Mutating a nanobody against ribosomal protein uL18

The target is large ribosomal subunit protein uL18 from Verrucomicrobiota, or possibly one domain of it: MKLSKKKELSQKRRWRIRKKVNGTGDRPRVCVRFTNKNIHAQCIDDEKSHTLLGIATTHSDYKDILPNVGGAEKFGSAFGSKIKGAGVSSIVFDRAGRKYHGCVKAFADALRKEGLQF

The starting nanobody, numbered sequentially along its chain, is: DVQLVESGGGLVHPGGSLRLSCAASGRTDSIYSMGWFRQAPGKDREFVAAIAWRNGNTYYADSVQGRFTISRDNDKNSVYLQMNSLKPEDTAVYYCAANDFIYLGPADKLYKYWGRGTQVTVSS

Predicted structure:
């Protein structure tokens, strides 16, 4: 067994751990999940294992928002406004391994338009 | 719409305990988090504690951590605040608040529904 291969696998595992997105109280983690019918978003302080904010399209105010690019934009604007209202201006955006396009991009762009830095 | 009614306030000596209750009525299926705030005379309203309705996760202000416990009873659409080791500085009107989204934080402007409050007085 080559030592260089074992080192490479160990380094890749460490890089995956380092690339894991972690939020703090000052810069909480925002994650979004798109299902077949719904959108779910959370704002999380990972240091305290504390979810500060959570909204979903199953909630009454958002039930008409579809999980598509237009809906992602509307939902992102609503969530961004609540994050700002909670006194947060800087976040860490968590794609949950998804590619940065389509609905995920529309959601993130809407957060930036609300004034969130990331 | 949602209505919130607090009860259980009163007069207690320092070191004593009280249990506050808040009963929700109306469109209670739209409640996703509830919390307690308090306001002493001449002071700003201050966050005490919050609870997420479905998973029971809690969040406390530093000033009450370890002394106060927020809990819920989903069957009765009620939230409770068990207040132990009470101090004179805990004297305030205590308000129940609720949201139609999950918010476990101190910004009172984000809470949608409010009760009328119940007086708690801690005095010799």
């Amino acid at each position: 067994m080559k030592l260089s291969k074992k080192k490479e696998l160990s380094q890749k595992r460490r890089w995956r751990i380092r690339k894991k997105v972690n939020g703090t109280g000052d810069r909480p983690r925002v994650c979004v999940r798109f299902t077949n019918k719904n959108i779910h978003a959370q704002c999380i302080d990972d240091e305290k294992s504390h979810t500060l904010l959570g909204i979903a399209t199953t909630h009454s105010d958002y039930k008409d928002i579809l999980p598509n690019v237009g809906g992602a934009e509307k939902f992102g604007s609503a969530f961004g406004s609540k994050i700002k209202g909670a006194g947060v201006s800087s976040i860490v955006f968590d794609r949950a391994g998804r590619k940065y396009h389509g609905c995920v991009k529309a959601f993130a762009d809407a957060l930036r338009k609300e004034g969130l830095q990331f | 719409d949602v209505q919130l009614v607090e009860s259980g306030g009163g007069l207690v000596h320092p070191g004593g305990s009280l249990r506050l209750s808040c009963a929700a009525s109306g469109r209670t299926d739209s409640i996703y988090s509830m919390g307690w705030f308090r306001q002493a005379p001449g002071k700003d309203r201050e966050f005490v504690a919050a609870i997420a309705w479905r998973n029971g996760n809690t969040y406390y202000a530093d000033s009450v951590q370890g002394r106060f416990t927020i809990s819920r009873d989903n069957d009765k659409n009620s939230v409770y605040l068990q207040m132990n080791s009470l101090k004179p500085e805990d004297t305030a009107v205590y308000y129940c608040a609720a949201n139609d989204f999950i918010y476990l934080g101190p910004a009172d402007k984000l809470y949608k529904y409010w009760g009328r409050g119940t007086q708690v007085t801690v005095s010799s």

All structures and binding outcomes here are computed predictions, and none is an experimental measurement.

What happens when the nanobody takes Y32N in CDR1 and I102W in CDR3? The pair is predicted to improve binding. N32 gives up the tyrosine's contact with target H59, while binder D100 now rests against H59 and gains a backbone hydrogen bond with it. W102 keeps the isoleucine's contact and backbone pairing with G54 on a target strand, but also reaches target T51 and L53 and hydrogen-bonds to the T51 backbone. Either mutation could be responsible, and both are carried forward.

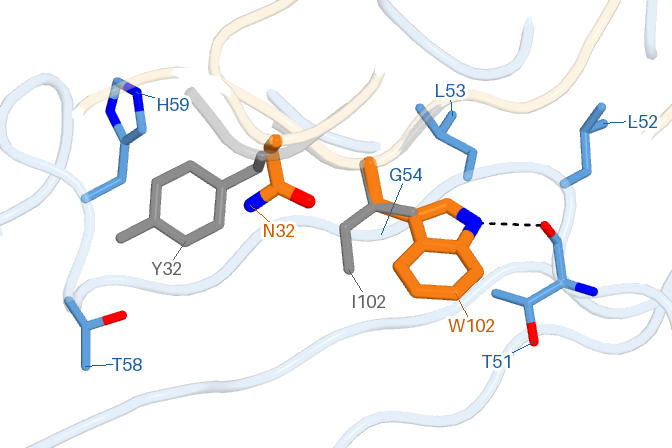
I102W and Y32N near target T51 to G54 and H59, with old side chains in gray, new ones in orange and target residues in blue. The close-ups each come from a single predicted structure, whose polar contacts are dashed; a bond that most other predictions lack is treated as absent in the text.

How does Y103R in CDR3 fare? It is computed to be strongly unfavorable. The tyrosine lies against target L52, L53 and A86, a nonpolar patch that probably suits a charged side chain poorly. With arginine, the nanobody cannot be placed reliably on the target.

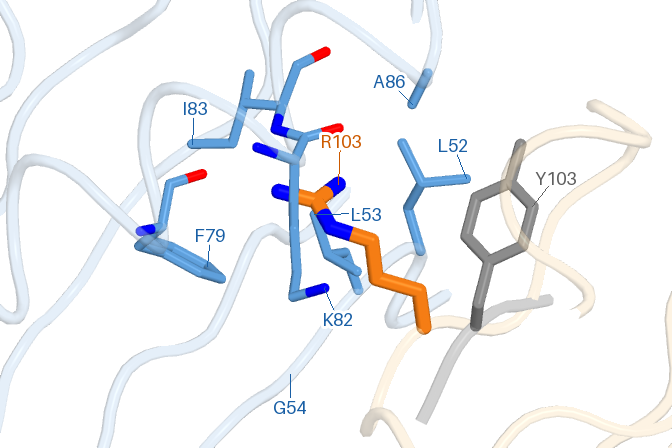
Y103R laid onto the earlier design's pose, near target L52, L53 and A86.

What does G105K, further along CDR3, do? It is predicted to impair binding severely. The glycine only grazes target L52, and the lysine variant has no dependable binding geometry. There may be little room for a side chain here, or the loop may need glycine's backbone flexibility.

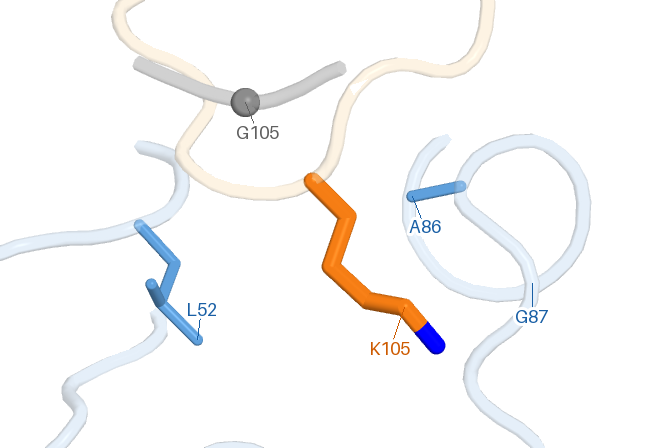
G105K beside target L52, A86 and G87.

What about W102I, which restores the starting residue? This is computed to be unfavorable. Isoleucine holds on to target G54 but loses T51 and L53. Binder D100 shifts from target H59 to D61, and binder N32 now touches H59. Because N32 is present in both designs, this comparison isolates a benefit from the tryptophan, which stays.

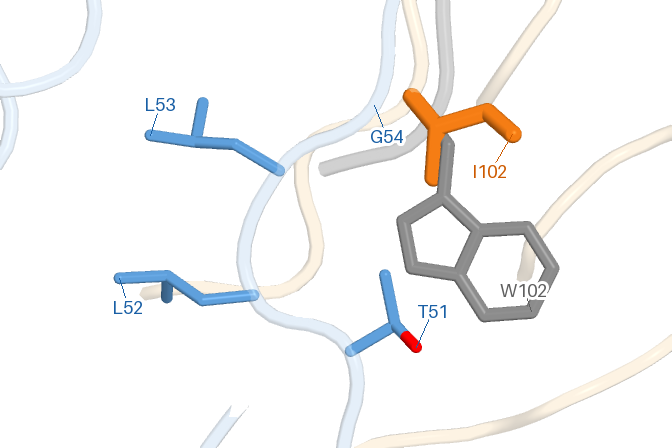
W102I along target T51 to G54.

How does an acidic side chain fare, with G105D? It is computed to be highly unfavorable. Glycine's light touch on target L52 gives way to a complex too uncertain to interpret. Since both charges do badly here, size or loop shape is a likelier cause than the sign of the charge.

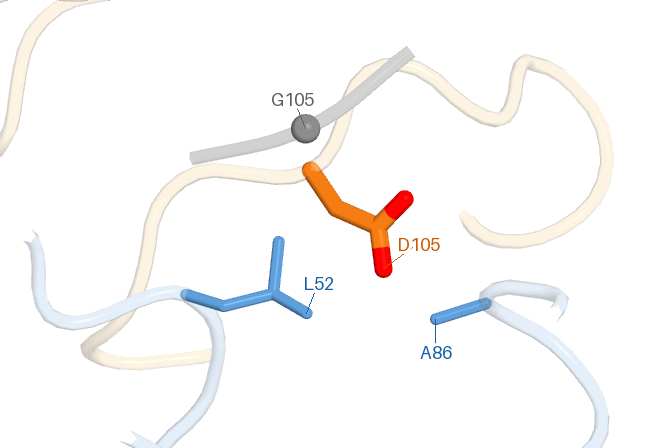
G105D laid onto the earlier design's pose, near target L52 and A86.

What do K109H and L110Q do together, late in CDR3? They are predicted to impair binding. Both positions still meet G85 on a target helix and gain hydrogen bonds to its backbone, and Q110 also bonds to the backbone of target K82. However, the leucine's contact with target A86 disappears. That nonpolar contact may be worth more than hydrogen bonds that compete with water, though neither mutation is tested alone.

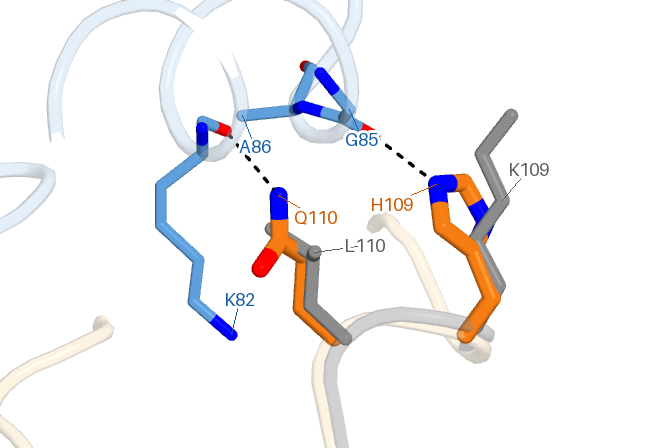
K109H and L110Q beside target K82, G85 and A86.

What comes of exchanging one aromatic for another with W102Y? The exchange is computed to be favorable. Tyrosine loses the hydrogen bond to target T51, but keeps the backbone pairing with G54 and the contacts with T51, L53 and G54, while adding L52. The fit of a ring along this strand seems to matter more than the lost bond. This variant becomes the best design so far.

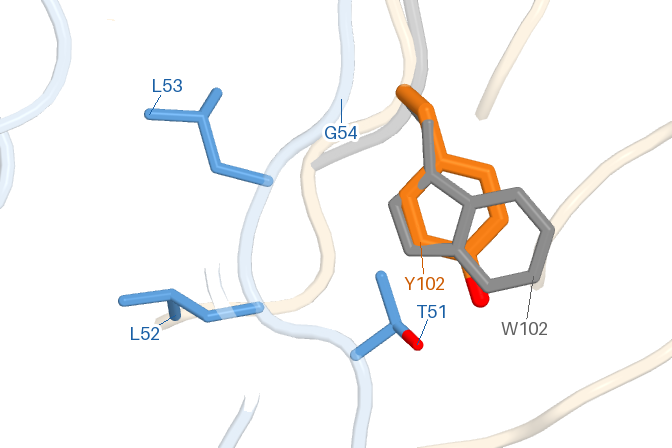
W102Y along target T51 to G54.

How does Y102T compare? It is predicted to impair binding greatly. Threonine retains the contact and backbone pairing with target G54 but no longer covers T51 to L53. Binder D100 also loses its backbone hydrogen bond with target H59, which binder N32 now touches. Like isoleucine, threonine is branched and probably too short to stand in for a ring.

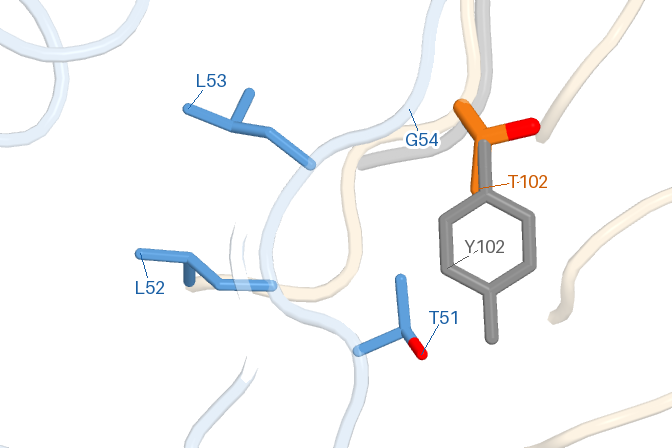
Y102T along target T51 to G54.

What is the effect of Y103I next door? It is computed to be strongly unfavorable. Isoleucine only brushes target L52 and L53 and loses A86, and contacts made by binder D100 and L110 shift as well. Being nonpolar is apparently not enough at this patch without the tyrosine's reach and flat face.

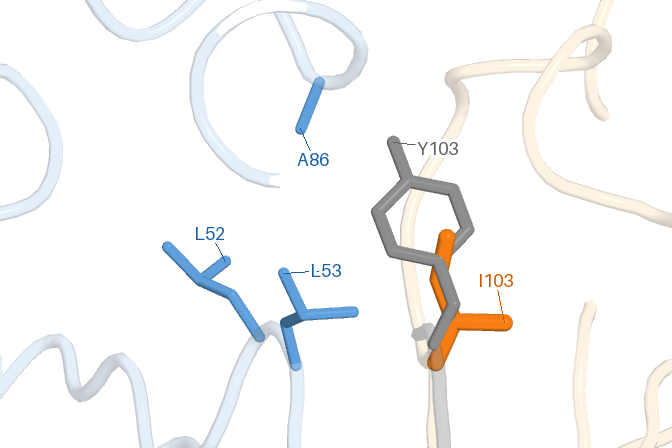
Y103I near target L52, L53 and A86.

What if Y102G is combined with G105F? The combination is predicted to impair binding sharply, and it yields no trustworthy placement. It removes the ring covering target T51 to G54 and adds bulk where glycine skims L52. Either change could plausibly hurt, and this variant cannot separate them.

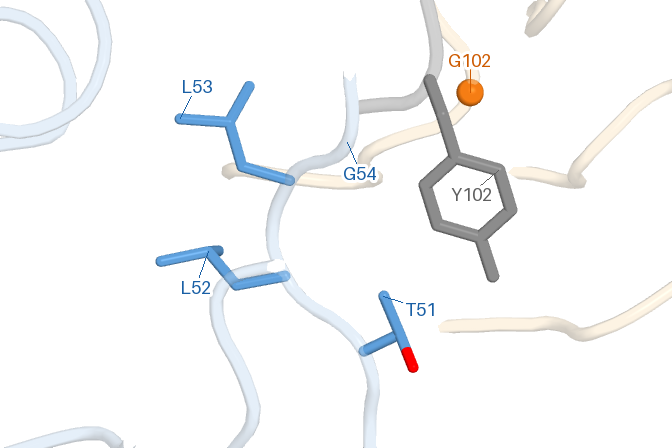
Y102G, with the variant laid onto the earlier design's pose, beside target T51 to G54.

How does Y59Q in CDR2 turn out? It is computed to be very unfavorable. The tyrosine rests against target H50, which glutamine hardly reaches. CDR3 loosens too: Y102 loses target L53, Y103 loses target L52, and L104 loses its backbone hydrogen bond to target H50. A new salt bridge from binder K112 to target D61 does not compensate. The Y59 ring may help hold CDR3 in line with the strand.

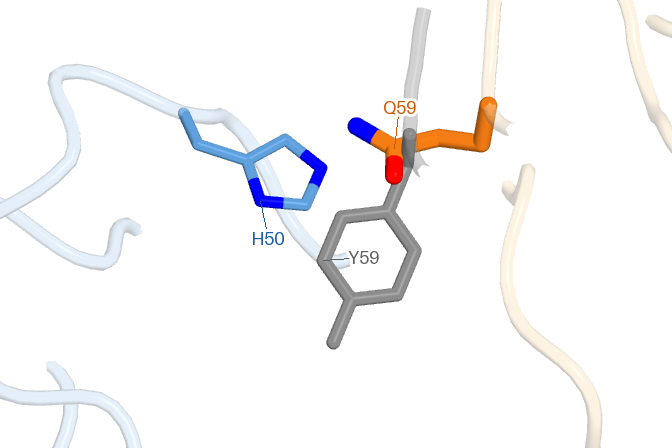
Y59Q next to target H50.

What does a positive charge do, with Y102R? It is predicted to impair binding severely. The residue leaves target T51 to G54 for D61 and Y62, pairing its backbone with D61, and binder K109 loses target G85. This suggests that arginine cannot keep the loop seated on the strand as tyrosine does.

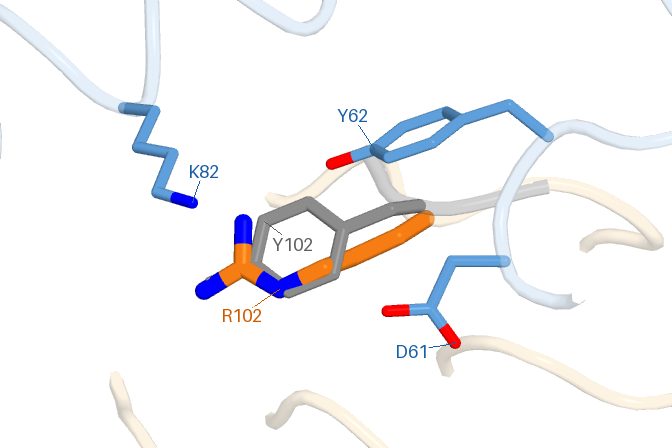
Y102R, with the old binder laid onto the new pose, near target D61, Y62 and K82.

What follows from adding a hydroxyl in CDR3 with F101Y? The mutation is predicted to improve binding. Tyrosine sits against target L53, I55 and K82 just as phenylalanine does, and binder D100 gains a hydrogen bond to target H59. That bond may contribute, but the ring's own contacts do not explain the gain. Y101 joins the best design so far.

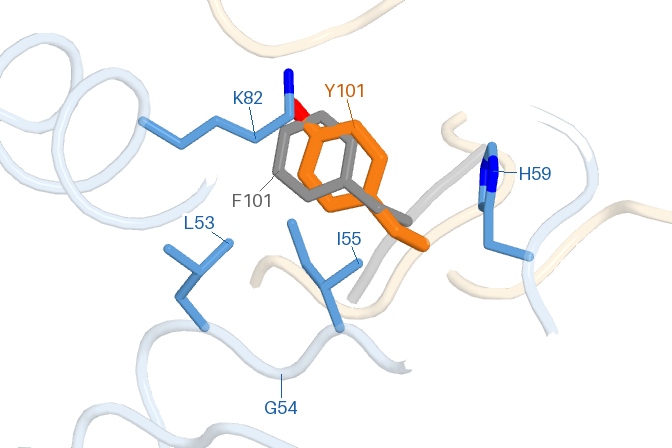
F101Y among target L53, I55, H59 and K82.

How does Y103R behave with Y101 and Y102 in place? It is again computed to be strongly unfavorable. The tyrosine that covers target L52, L53 and A86 is gone, and no reliable complex emerges. The apparent mismatch between arginine and this patch persists despite the new neighbors.

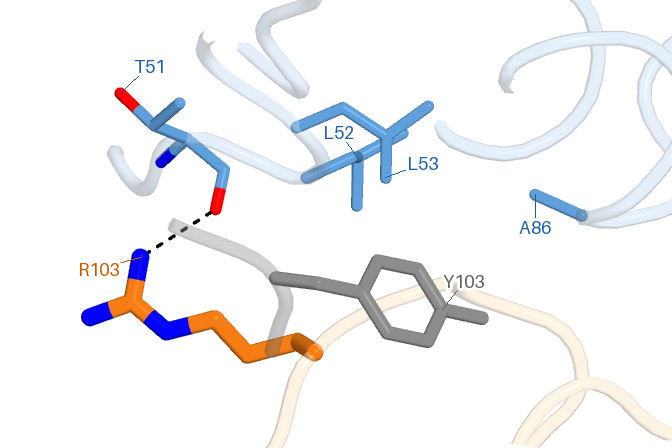
Y103R near target T51, L52, L53 and A86.

What do the larger side chains of Y59W in CDR2 and A107L in CDR3 bring? Together they are predicted to impair binding greatly. W59 keeps target H50 and adds K48, and L107 touches target A86 as alanine does. Yet binder Y103 loses A86, and binder K109 and L110 lose target G85. Extra bulk may lift CDR3 off the helix, though which mutation is responsible is unresolved.

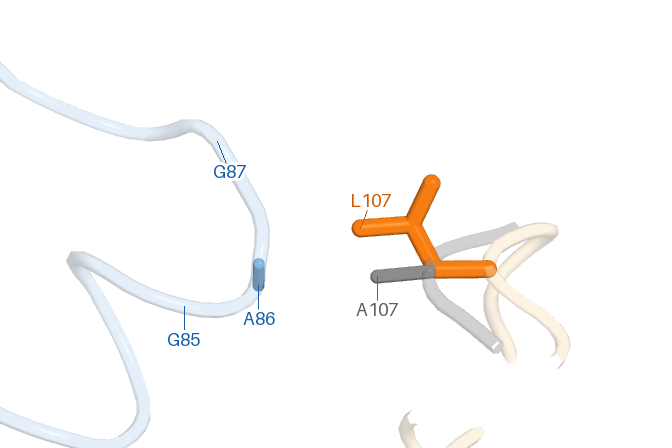
A107L beside target G85, A86 and G87.

The best design overall carries Y32N, F101Y and I102Y, and is predicted to bind much better than the start, with a confidently modelled interface: DVQLVESGGGLVHPGGSLRLSCAASGRTDSINSMGWFRQAPGKDREFVAAIAWRNGNTYYADSVQGRFTISRDNDKNSVYLQMNSLKPEDTAVYYCAANDYYYLGPADKLYKYWGRGTQVTVSS

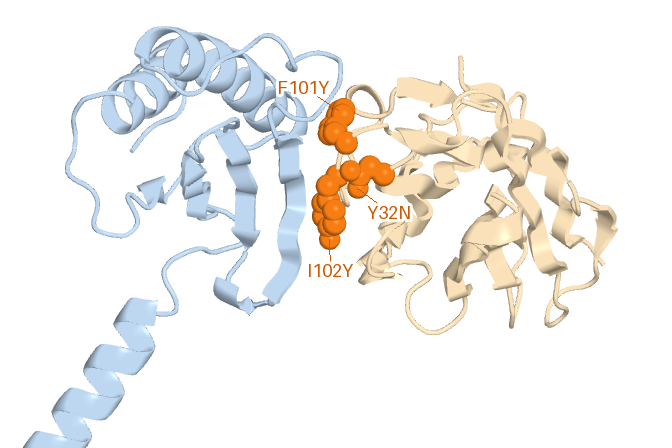
The whole final complex, with the target in pale blue, the nanobody in pale orange and the side chains that differ from the start as orange spheres.

Against this target, the predictions favor a CDR3 that runs along the strand from H50 to I55, with the backbones of binder positions 102 and 104 paired to target G54 and L52. Aromatic side chains at 101 to 103 carry much of the interface. Tyrosine is preferred to phenylalanine at 101, against target L53, I55 and K82, and to tryptophan at 102, along the strand. At 103 it covers target L52, L53 and A86. Around this core, binder Y59 meets target H50, binder D100 hydrogen-bonds to target H59, and binder A107, K109 and L110 rest on the target helix at G85 and A86. Binder N32 is retained, but its own value is not established.

The predictions disfavor short branched residues or arginine at binder positions 102 and 103, glutamine at 59, and every tested replacement of G105. They also disfavor enlarging 59 and 107 together, and pairing H109 with Q110. Extra hydrogen bonds or a salt bridge are not predicted to make up for lost aromatic and nonpolar contact.